# Nanobody variants against prefoldin subunit beta

The target is archaeal prefoldin subunit beta: MDKATEEKIAELQAIEQNLQRFLTQKQQFQSQIIELESALKEIPDAKETHKIIGNIMVAVDKNKLENDLKEKKEMFELRLKSIEKQETSMREKADSIQKEVMEKMKK

The starting nanobody, numbered sequentially along its chain, is: EVQLVESGGGLVQPGGSLTLSCAASGFTSGILLMAWYRQAPGKKRELVAYIFLQVFIKYMKSVKGRFTISRDNAKNSVYLQMNSLRAEDTAVYYCAASEIGVVGFYWGQGTLVTVSS

Folding the sequences together gives this model.
């Protein structure tokens, strides 16, 4: 196997590692979004609302907390979209490299 | 010595399912790529699906959505789940694999799949 092909295989291995990292990040953001959705669902019926800053529980205004959680959810949704866009771009690059390596393996 | 052994071929009715297996042995370096090819009588051998490393999968258009390739690196095995089989899927199916650092494919003997009423 020539050196140019070995470098392409190494590039595919690097892309594979990045895709696994993106999967982990997506799962983390998806979990955060689910938690935020659950909290937002419960806030209207809550008598008191608090949040934890460090190890300290702090009372917060119900409406302010709701808005803060909505903004945080929107932030996580934007980050999730960004990761998905990067994942798509890397898969397209990997597809091109795979075709080149496959053609050389046919010989 | 590298060996690829296919199994799971047979006679099946249209709309049926089969699972092909391929066990690889004798590789001294890692396996880079595993693939399934098929050859119908009077036709050229054609790529059906491949799995490159662990996550890069491709299918030919006519089998996409019906066939699923998977790989078990611990067993050095590749599988082809074939669903919704059609008469045109009748062929000898060959397992192929490439080794890291080695040019070319190793080939199995093939397993016959016949789709007929």
């Amino acid at each position: 196997m020539d050196k140019a092909t070995e470098e392409k295989i190494a590039e595919l291995q690097a892309i594979e590692q990045n895709l696994q990292r993106f999967l982990t990040q997506k799962q983390q953001f998806q979990s955060q979004i689910i938690e935020l959705e659950s909290a937002l669902k419960e806030i209207p019926d809550a008598k008191e609302t608090h949040k934890i800053i460090g190890n300290i529980m702090v009372a917060v205004d119900k409406n302010k907390l709701e808005n803060d959680l909505k903004e945080k959810k929107e932030m996580f949704e934007l980050r999730l979209k960004s990761i998905e866009k990067q994942e798509t771009s890397m898969r397209e690059k990997a597809d091109s490299i795979q075709k080149e390596v496959m053609e050389k393996m046919k010989k | 010595e590298v060996q690829l052994v296919e199994s799971g071929g047979g006679l099946v009715q249209p709309g049926g399912s089969l699972t092909l297996s391929c066990a690889a042995s004798g590789f001294t370096s890692g396996i880079l790529l595993m693939a399934w090819y098929r050859q119908a009588p009077g036709k050229k051998r054609e790529l059906v699906a491949y799995i490159f490393l662990q996550v890069f999968i491709k299918y030919m258009k006519s089998v996409k959505g019906r066939f699923t390739i998977s790989r078990d690196n611990a067993k050095n095995s590749v599988y082809l789940q074939m669903n919704s089989l059609r008469a045109e899927d009748t062929a000898v199916y060959y397992c192929a694999a490439s080794e890291i650092g080695v040019v070319g494919f190793y080939w199995g003997q093939g397993t016959l799949v016949t789709v007929s009423s």

Every structure and every change in binding described here is computed, and none has been measured.

## 1. S98A

We begin with S98A, in the binder's CDR3, and predicted binding improves. The serine rests against target M105. Alanine only grazes that methionine, but binder G104 gains a main-chain hydrogen bond to its backbone. Removing a hydroxyl beside a hydrophobic side chain may let the loop settle more comfortably. This mutant becomes the incumbent, the design on which the next substitutions are made.

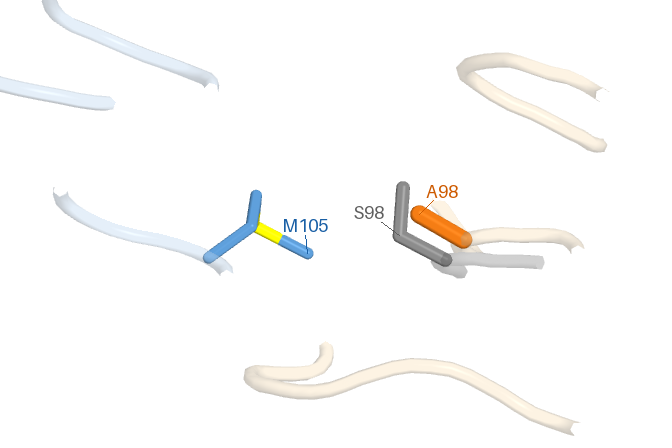
S98A beside target M105, with the old side chain in gray, the new one in orange and the target in blue. In every panel, a dashed line is a polar contact in that particular model; only those that persist from model to model count as bonds in the text.

## 2. V55E

For V55E, in CDR2, predicted affinity is severely compromised. The valine lies against E16 on a target helix, and the mutant cannot be placed reliably on the target. With no new contacts to read, the likeliest explanation is repulsion between the incoming carboxylate and that of E16. Valine stays.

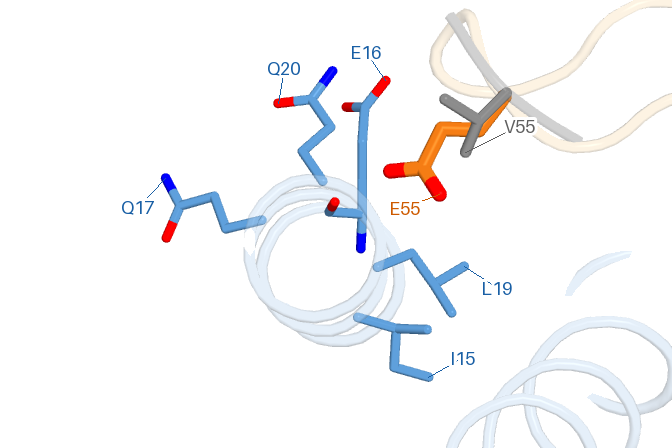
V55E laid onto the earlier design's pose, with target I15, E16, Q17, L19 and Q20.

## 3. L53G

Relative to the incumbent, L53G is predicted to bind far worse. This CDR2 leucine spans target L12, Q13 and E16, covering a turn of helix. The glycine mutant finds no convincing binding mode, plausibly because it gives up that cover and loosens the loop as well. The substitution is dropped.

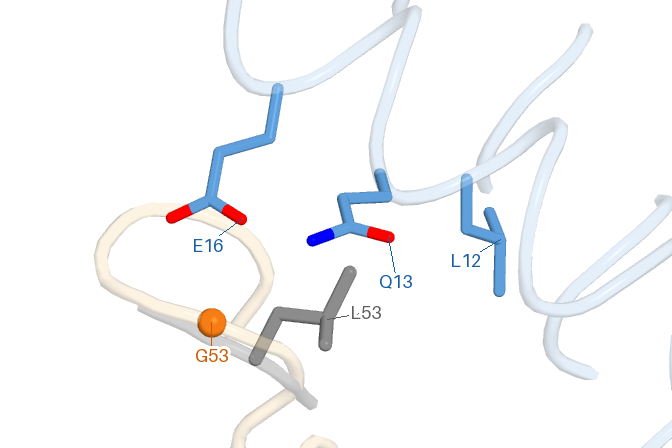
L53G with target L12, Q13 and E16.

## 4. L33N

The L33N mutant looks, in the prediction, like a much worse binder than the incumbent. L33, in CDR1, leans on target M102, and with asparagine there the docking becomes uncertain. The side chains are similar in size, so I suspect the cost lies in holding a polar amide against a methionine that offers little to replace its water. Leucine is retained.

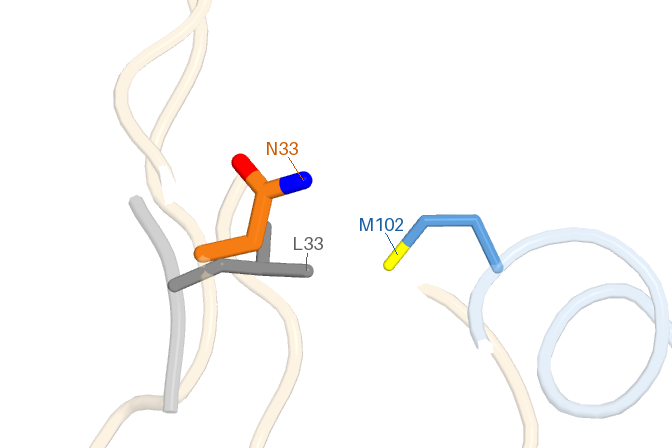
L33N next to target M102.

## 5. G104V

G104V, in CDR3, leaves predicted affinity about where it is. The backbone hydrogen bond between the glycine and target M105 disappears, and the valine only brushes that residue, while neighbouring binder V103 comes to rest against it. A polar contact seems to be traded for a nonpolar one of similar worth. The incumbent keeps its glycine.

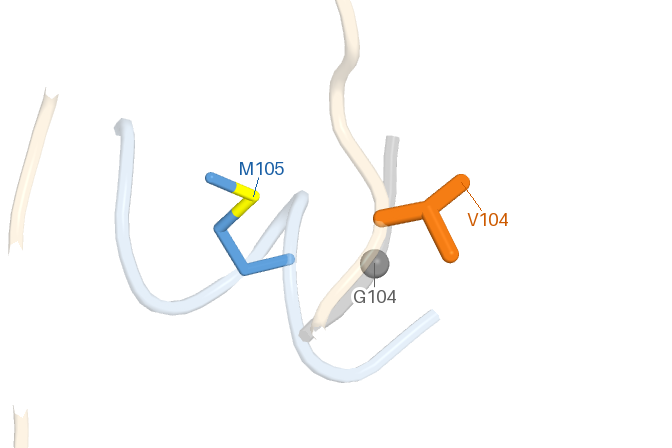
G104V beside target M105.

## 6. L53Y

The binder bearing L53Y is expected to engage the target far less tightly than the incumbent does. Leucine's fit against target L12, Q13 and E16 gives way to a complex too uncertain to interpret. Since glycine also fares badly, this site appears sensitive to shape, and a long, rigid phenol may not fit between loop and helix. L53 stays.

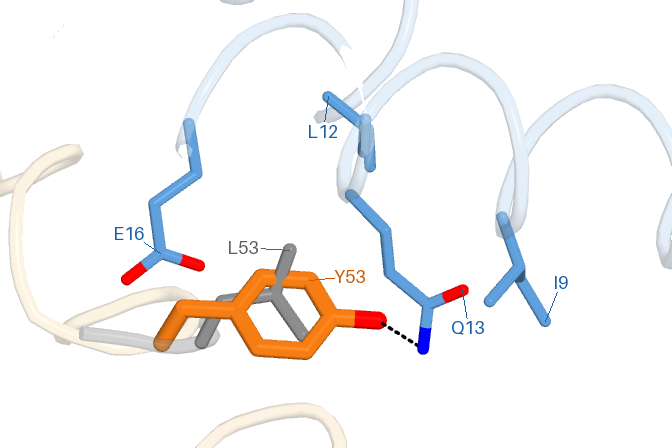
L53Y with target I9, L12, Q13 and E16.

## 7. V103D

Next comes V103D, in CDR3, and modelled binding improves. Valine makes a nonpolar contact with target M1, at the N-terminus, whereas aspartate hydrogen-bonds to that residue's backbone. The bond between binder G104 and target M105 is lost, so the design can evidently do without it. An exposed chain end may simply suit a carboxylate better than a hydrocarbon. V103D joins S98A in the incumbent.

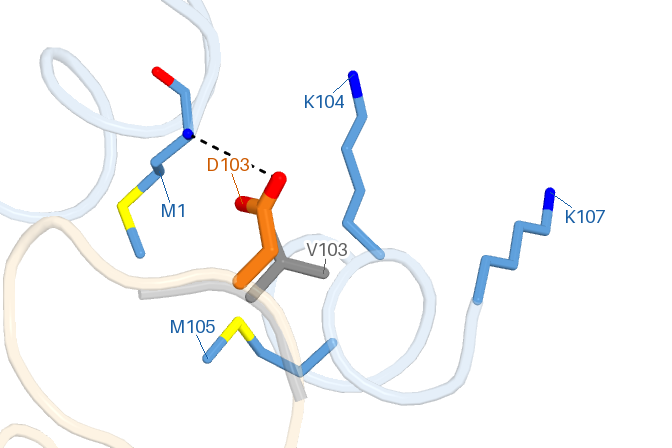
V103D with target M1, K104, M105 and K107.

## 8. A98R

With A98R, computed affinity is badly compromised. The binder's alanine only skims target M105, and the arginine mutant has no trustworthy placement. There is little direct contact to lose, so the trouble probably comes from adding bulk and charge at a site that accommodates serine and prefers alanine. The incumbent is unchanged.

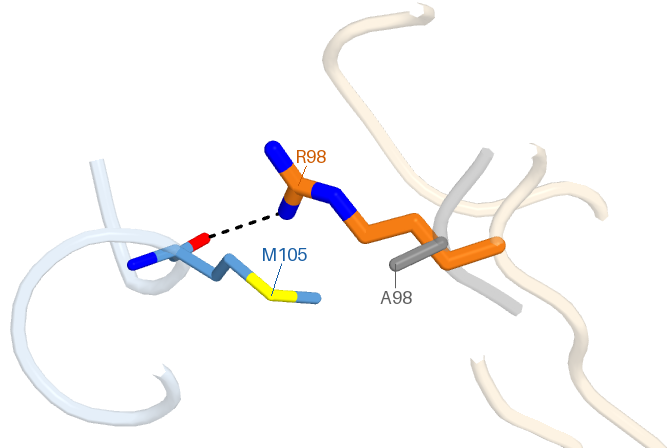
A98R beside target M105.

## 9. Y50T, F56L and G101L

Against the incumbent, the mutant combining Y50T, F56L and G101L is expected to bind worse. In CDR2, Y50 hydrogen-bonds to target Q98 and lies against both Q98 and M102, while threonine makes no lasting contact. Leucine at binder position 56 keeps the phenylalanine's contacts with target I15, L19, A94 and Q98, but loses L12 and exchanges packing against E16 for a backbone hydrogen bond. In CDR3, L101 grazes target M1 just as glycine does.

Binder F52 also shifts, leaving target Q98, V101 and M102 for Q13 and E16, and binder V55 gains a backbone hydrogen bond to E16. Reduced contact with the helix carrying Q98 could explain the result, though no single substitution can be blamed. None is kept.

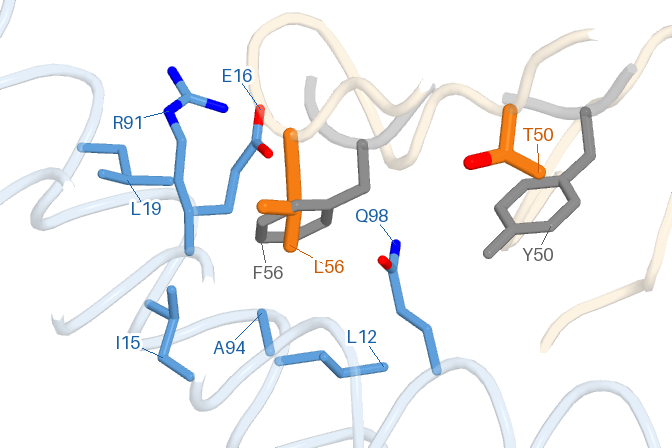
F56L and Y50T with target L12, I15, E16, L19, R91, A94 and Q98.

## 10. Y50R, F52T and V102T

The mutant with Y50R, F52T and V102T looks neither better nor worse than the incumbent in predicted binding. R50 preserves the hydrogen bond to target Q98 and the contact with M102. T52 gives up the ring's reach to target L12, V101 and M102, but stays against Q98 and hydrogen-bonds to it. T102, in CDR3, remains peripheral.

Elsewhere, binder V55 gains a backbone hydrogen bond to target R91. The salt bridge from binder K58 to target D95 goes, as does the packing of binder Q54 and F105 against target E16 and M105, respectively. The new hydrogen bonds may offset these losses. The incumbent stands.

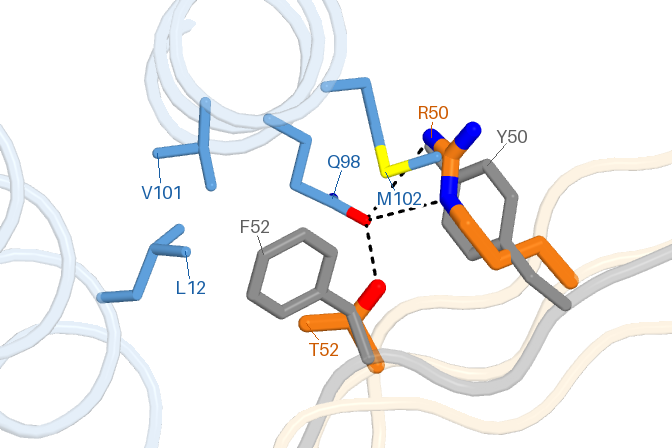
F52T and Y50R with target L12, Q98, V101 and M102.

## 11. Y50P, G101H and V102I

Together, Y50P, G101H and V102I sharply weaken predicted affinity. Binder G101 and V102 have only glancing contacts, whereas Y50 engages target Q98 and M102. No dependable complex emerges for the mutant. Proline is my first suspect, since it removes the phenol and may distort the strand, but its effect is not isolated. The set is discarded.

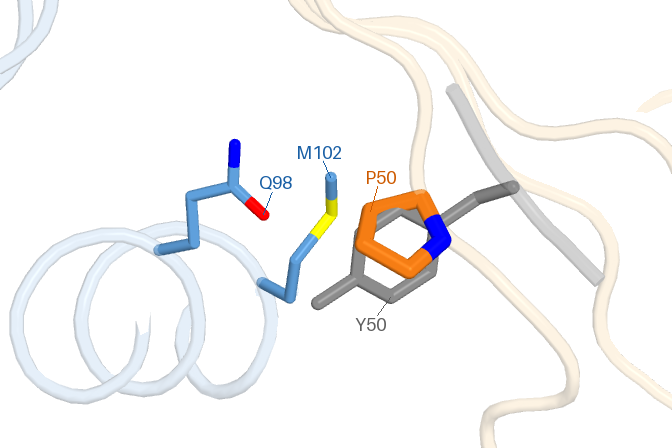
Y50P with target Q98 and M102.

## 12. L53E, E99D and G104R

A binder carrying L53E, E99D and G104R is predicted to hold the target much less tightly than the incumbent does. In CDR3, E99 and G104 merely brush target M1 and M105, respectively, while L53 sits on target L12, Q13 and E16. The mutant's position is unresolved. A carboxylate beside E16 is a plausible cause, although the CDR3 substitutions may contribute. None goes forward.

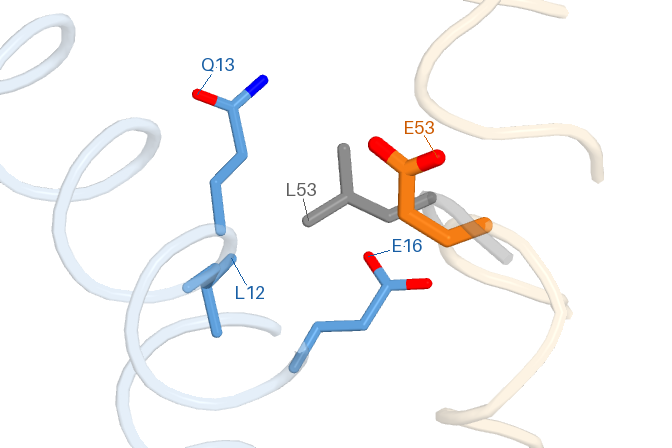
L53E with target L12, Q13 and E16.

## 13. L53P

Turning to L53P, computed binding worsens greatly. No credible arrangement replaces the leucine's contacts with target L12, Q13 and E16. Proline is nonpolar, but it lacks leucine's reach and restricts the backbone, and either could spoil the fit of CDR2 against the helix. Leucine remains.

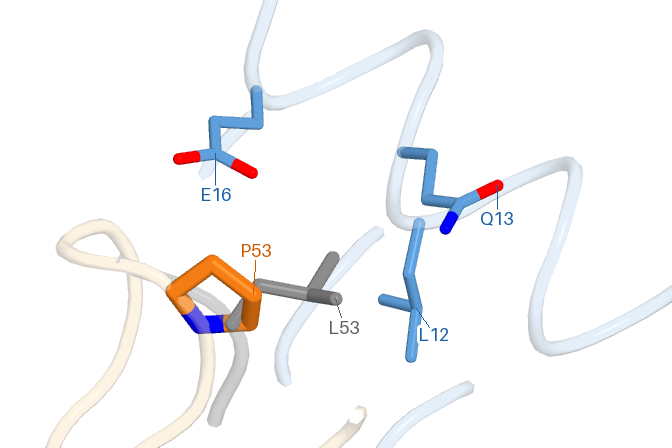
L53P beside target L12, Q13 and E16.

## 14. V55I

For V55I, predicted affinity is improved. Isoleucine keeps valine's contact with target E16, adds a backbone hydrogen bond to it and extends to target L19. Binder L47, in the framework, also picks up target M102. The extra carbon appears to reach hydrophobic surface a helical turn further along, without the charge that glutamate brings. V55I enters the incumbent.

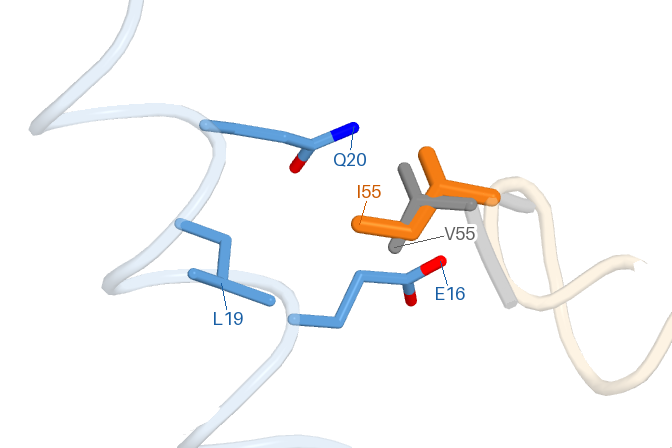
V55I with target E16, L19 and Q20.

## 15. L32F, F52M and V102G

Compared with the incumbent, the mutant combining L32F, F52M and V102G is predicted to bind better. In CDR1, L32 contacts target I9, and phenylalanine extends this to M1 and V101, bridging the helices. M52 keeps the old ring's contacts with target L12, Q98 and V101 and adds M102. G102 forms a backbone-to-backbone hydrogen bond with target M1, which valine only grazes.

Binder L47 and F105 both lose touch with target M102. Broader hydrophobic cover and a closer CDR3 backbone presumably outweigh that, but the credit cannot be divided. All three substitutions pass into the incumbent.

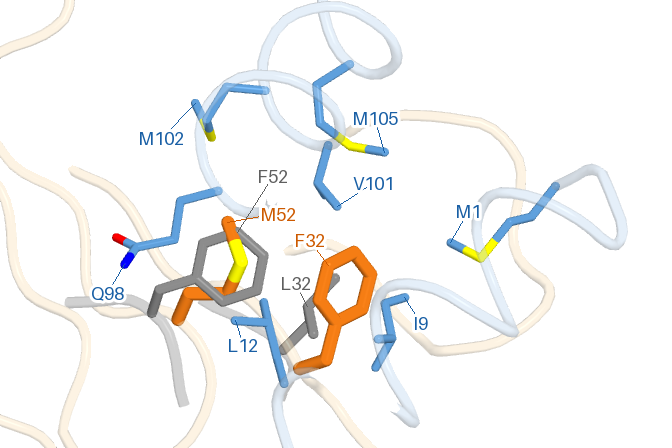
F52M and L32F with target M1, I9, L12, Q98, V101, M102 and M105.

## 16. L33A, E99K and G102V

The mutant with L33A, E99K and G102V looks, as modelled, about as good a binder as the incumbent. A33 no longer reaches target M102, V102 loses the backbone bond to target M1, and K99 is as marginal as the glutamate it replaces. Meanwhile, binder L47 and F105 regain target M102, and binder I100 meets target E6.

These gains may compensate. The tolerance of alanine, at least in this company, also suggests that L33N suffers more from polarity than from lost packing. The incumbent is retained.

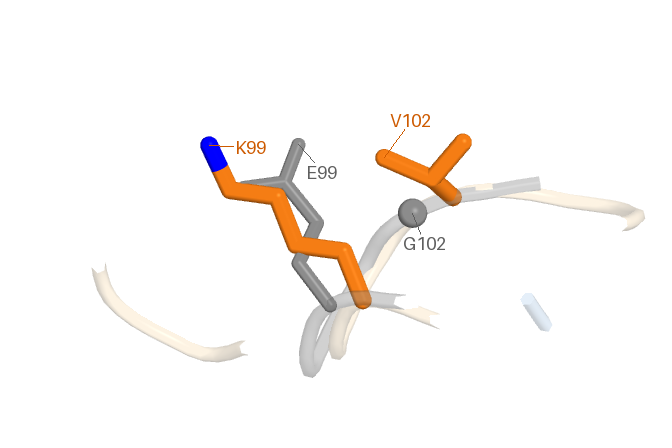
G102V and E99K, with no target residue near enough to be drawn.

## 17. G102K

G102K leaves expected affinity essentially as it is. Glycine's main-chain hydrogen bond to target M1 goes, and lysine makes only fleeting contact there. That bond therefore seems to contribute little, and the long side chain can probably remain in solvent. Glycine stays.

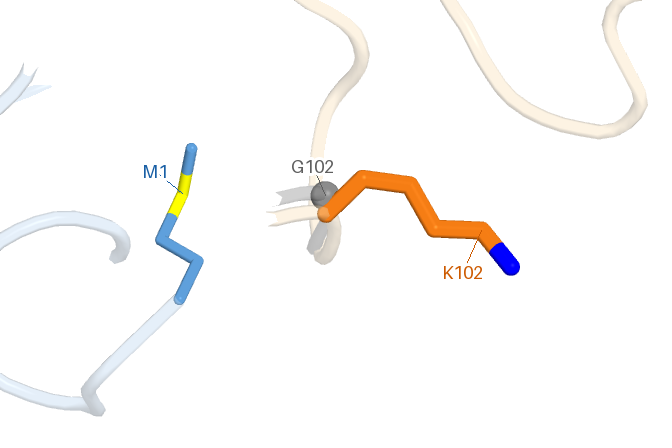
G102K beside target M1.

## 18. L53D

With L53D, the binder is predicted to engage the target far less tightly than the incumbent does. The incumbent's leucine covers target L12 and Q13. Aspartate leaves both and lies against target E16, bringing like charges together. Binder I55 also loses its backbone hydrogen bond to E16, and binder Y50 its packing against target Q98. Repulsion probably compounds the loss of leucine's fit, which the uncharged replacements suggest is costly in itself. The substitution is rejected.

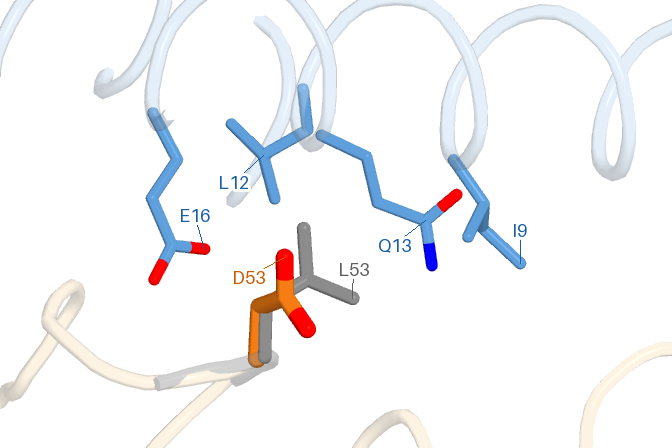
L53D with target I9, L12, Q13 and E16.

## The best design and what the target favors

The best of the series is mutant 15, which carries L32F, F52M, V55I, S98A, V102G and V103D. Its predicted binding is far better than that of the starting nanobody, and its interface is modelled with moderate confidence.

Its sequence is: EVQLVESGGGLVQPGGSLTLSCAASGFTSGIFLMAWYRQAPGKKRELVAYIMLQIFIKYMKSVKGRFTISRDNAKNSVYLQMNSLRAEDTAVYYCAAAEIGGDGFYWGQGTLVTVSS

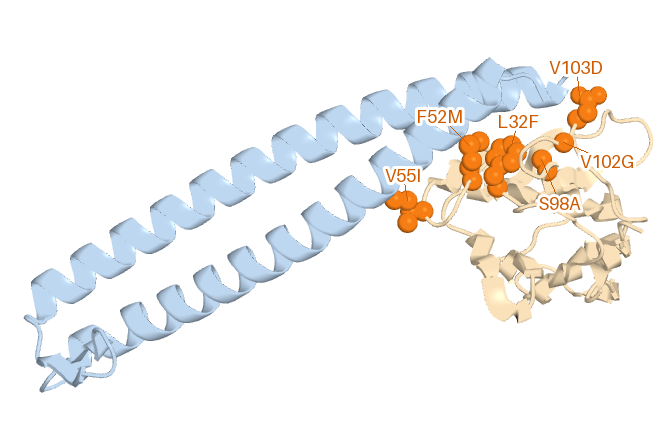
The whole final complex, with the target in pale blue, the binder in pale orange and the side chains that differ from the start as orange spheres.

The predictions favor a largely hydrophobic CDR2 laid across the target's helices. The clearest preference is for leucine at binder position 53, against target L12 and Q13, where glycine, tyrosine, proline and aspartate each do far worse. Isoleucine is preferred at position 55, where it reaches target L19. Binder F32, M52 and F56 span the helices with large nonpolar side chains, and position 50 seems to want a hydrogen-bonding partner for target Q98, although these sites are varied only in combination. Binder K58 adds a salt bridge to target D95, whose value is not tested alone.

In CDR3, the predictions favor a small residue at position 98, beside target M105, and aspartate over valine at 103, even though its hydrogen bond to target M1 is not among the final contacts. Binder position 102 is forgiving. The things to avoid are acidic side chains at binder positions 53 and 55 near target E16, a polar amide at 33 against target M102, and a bulky, charged residue at 98.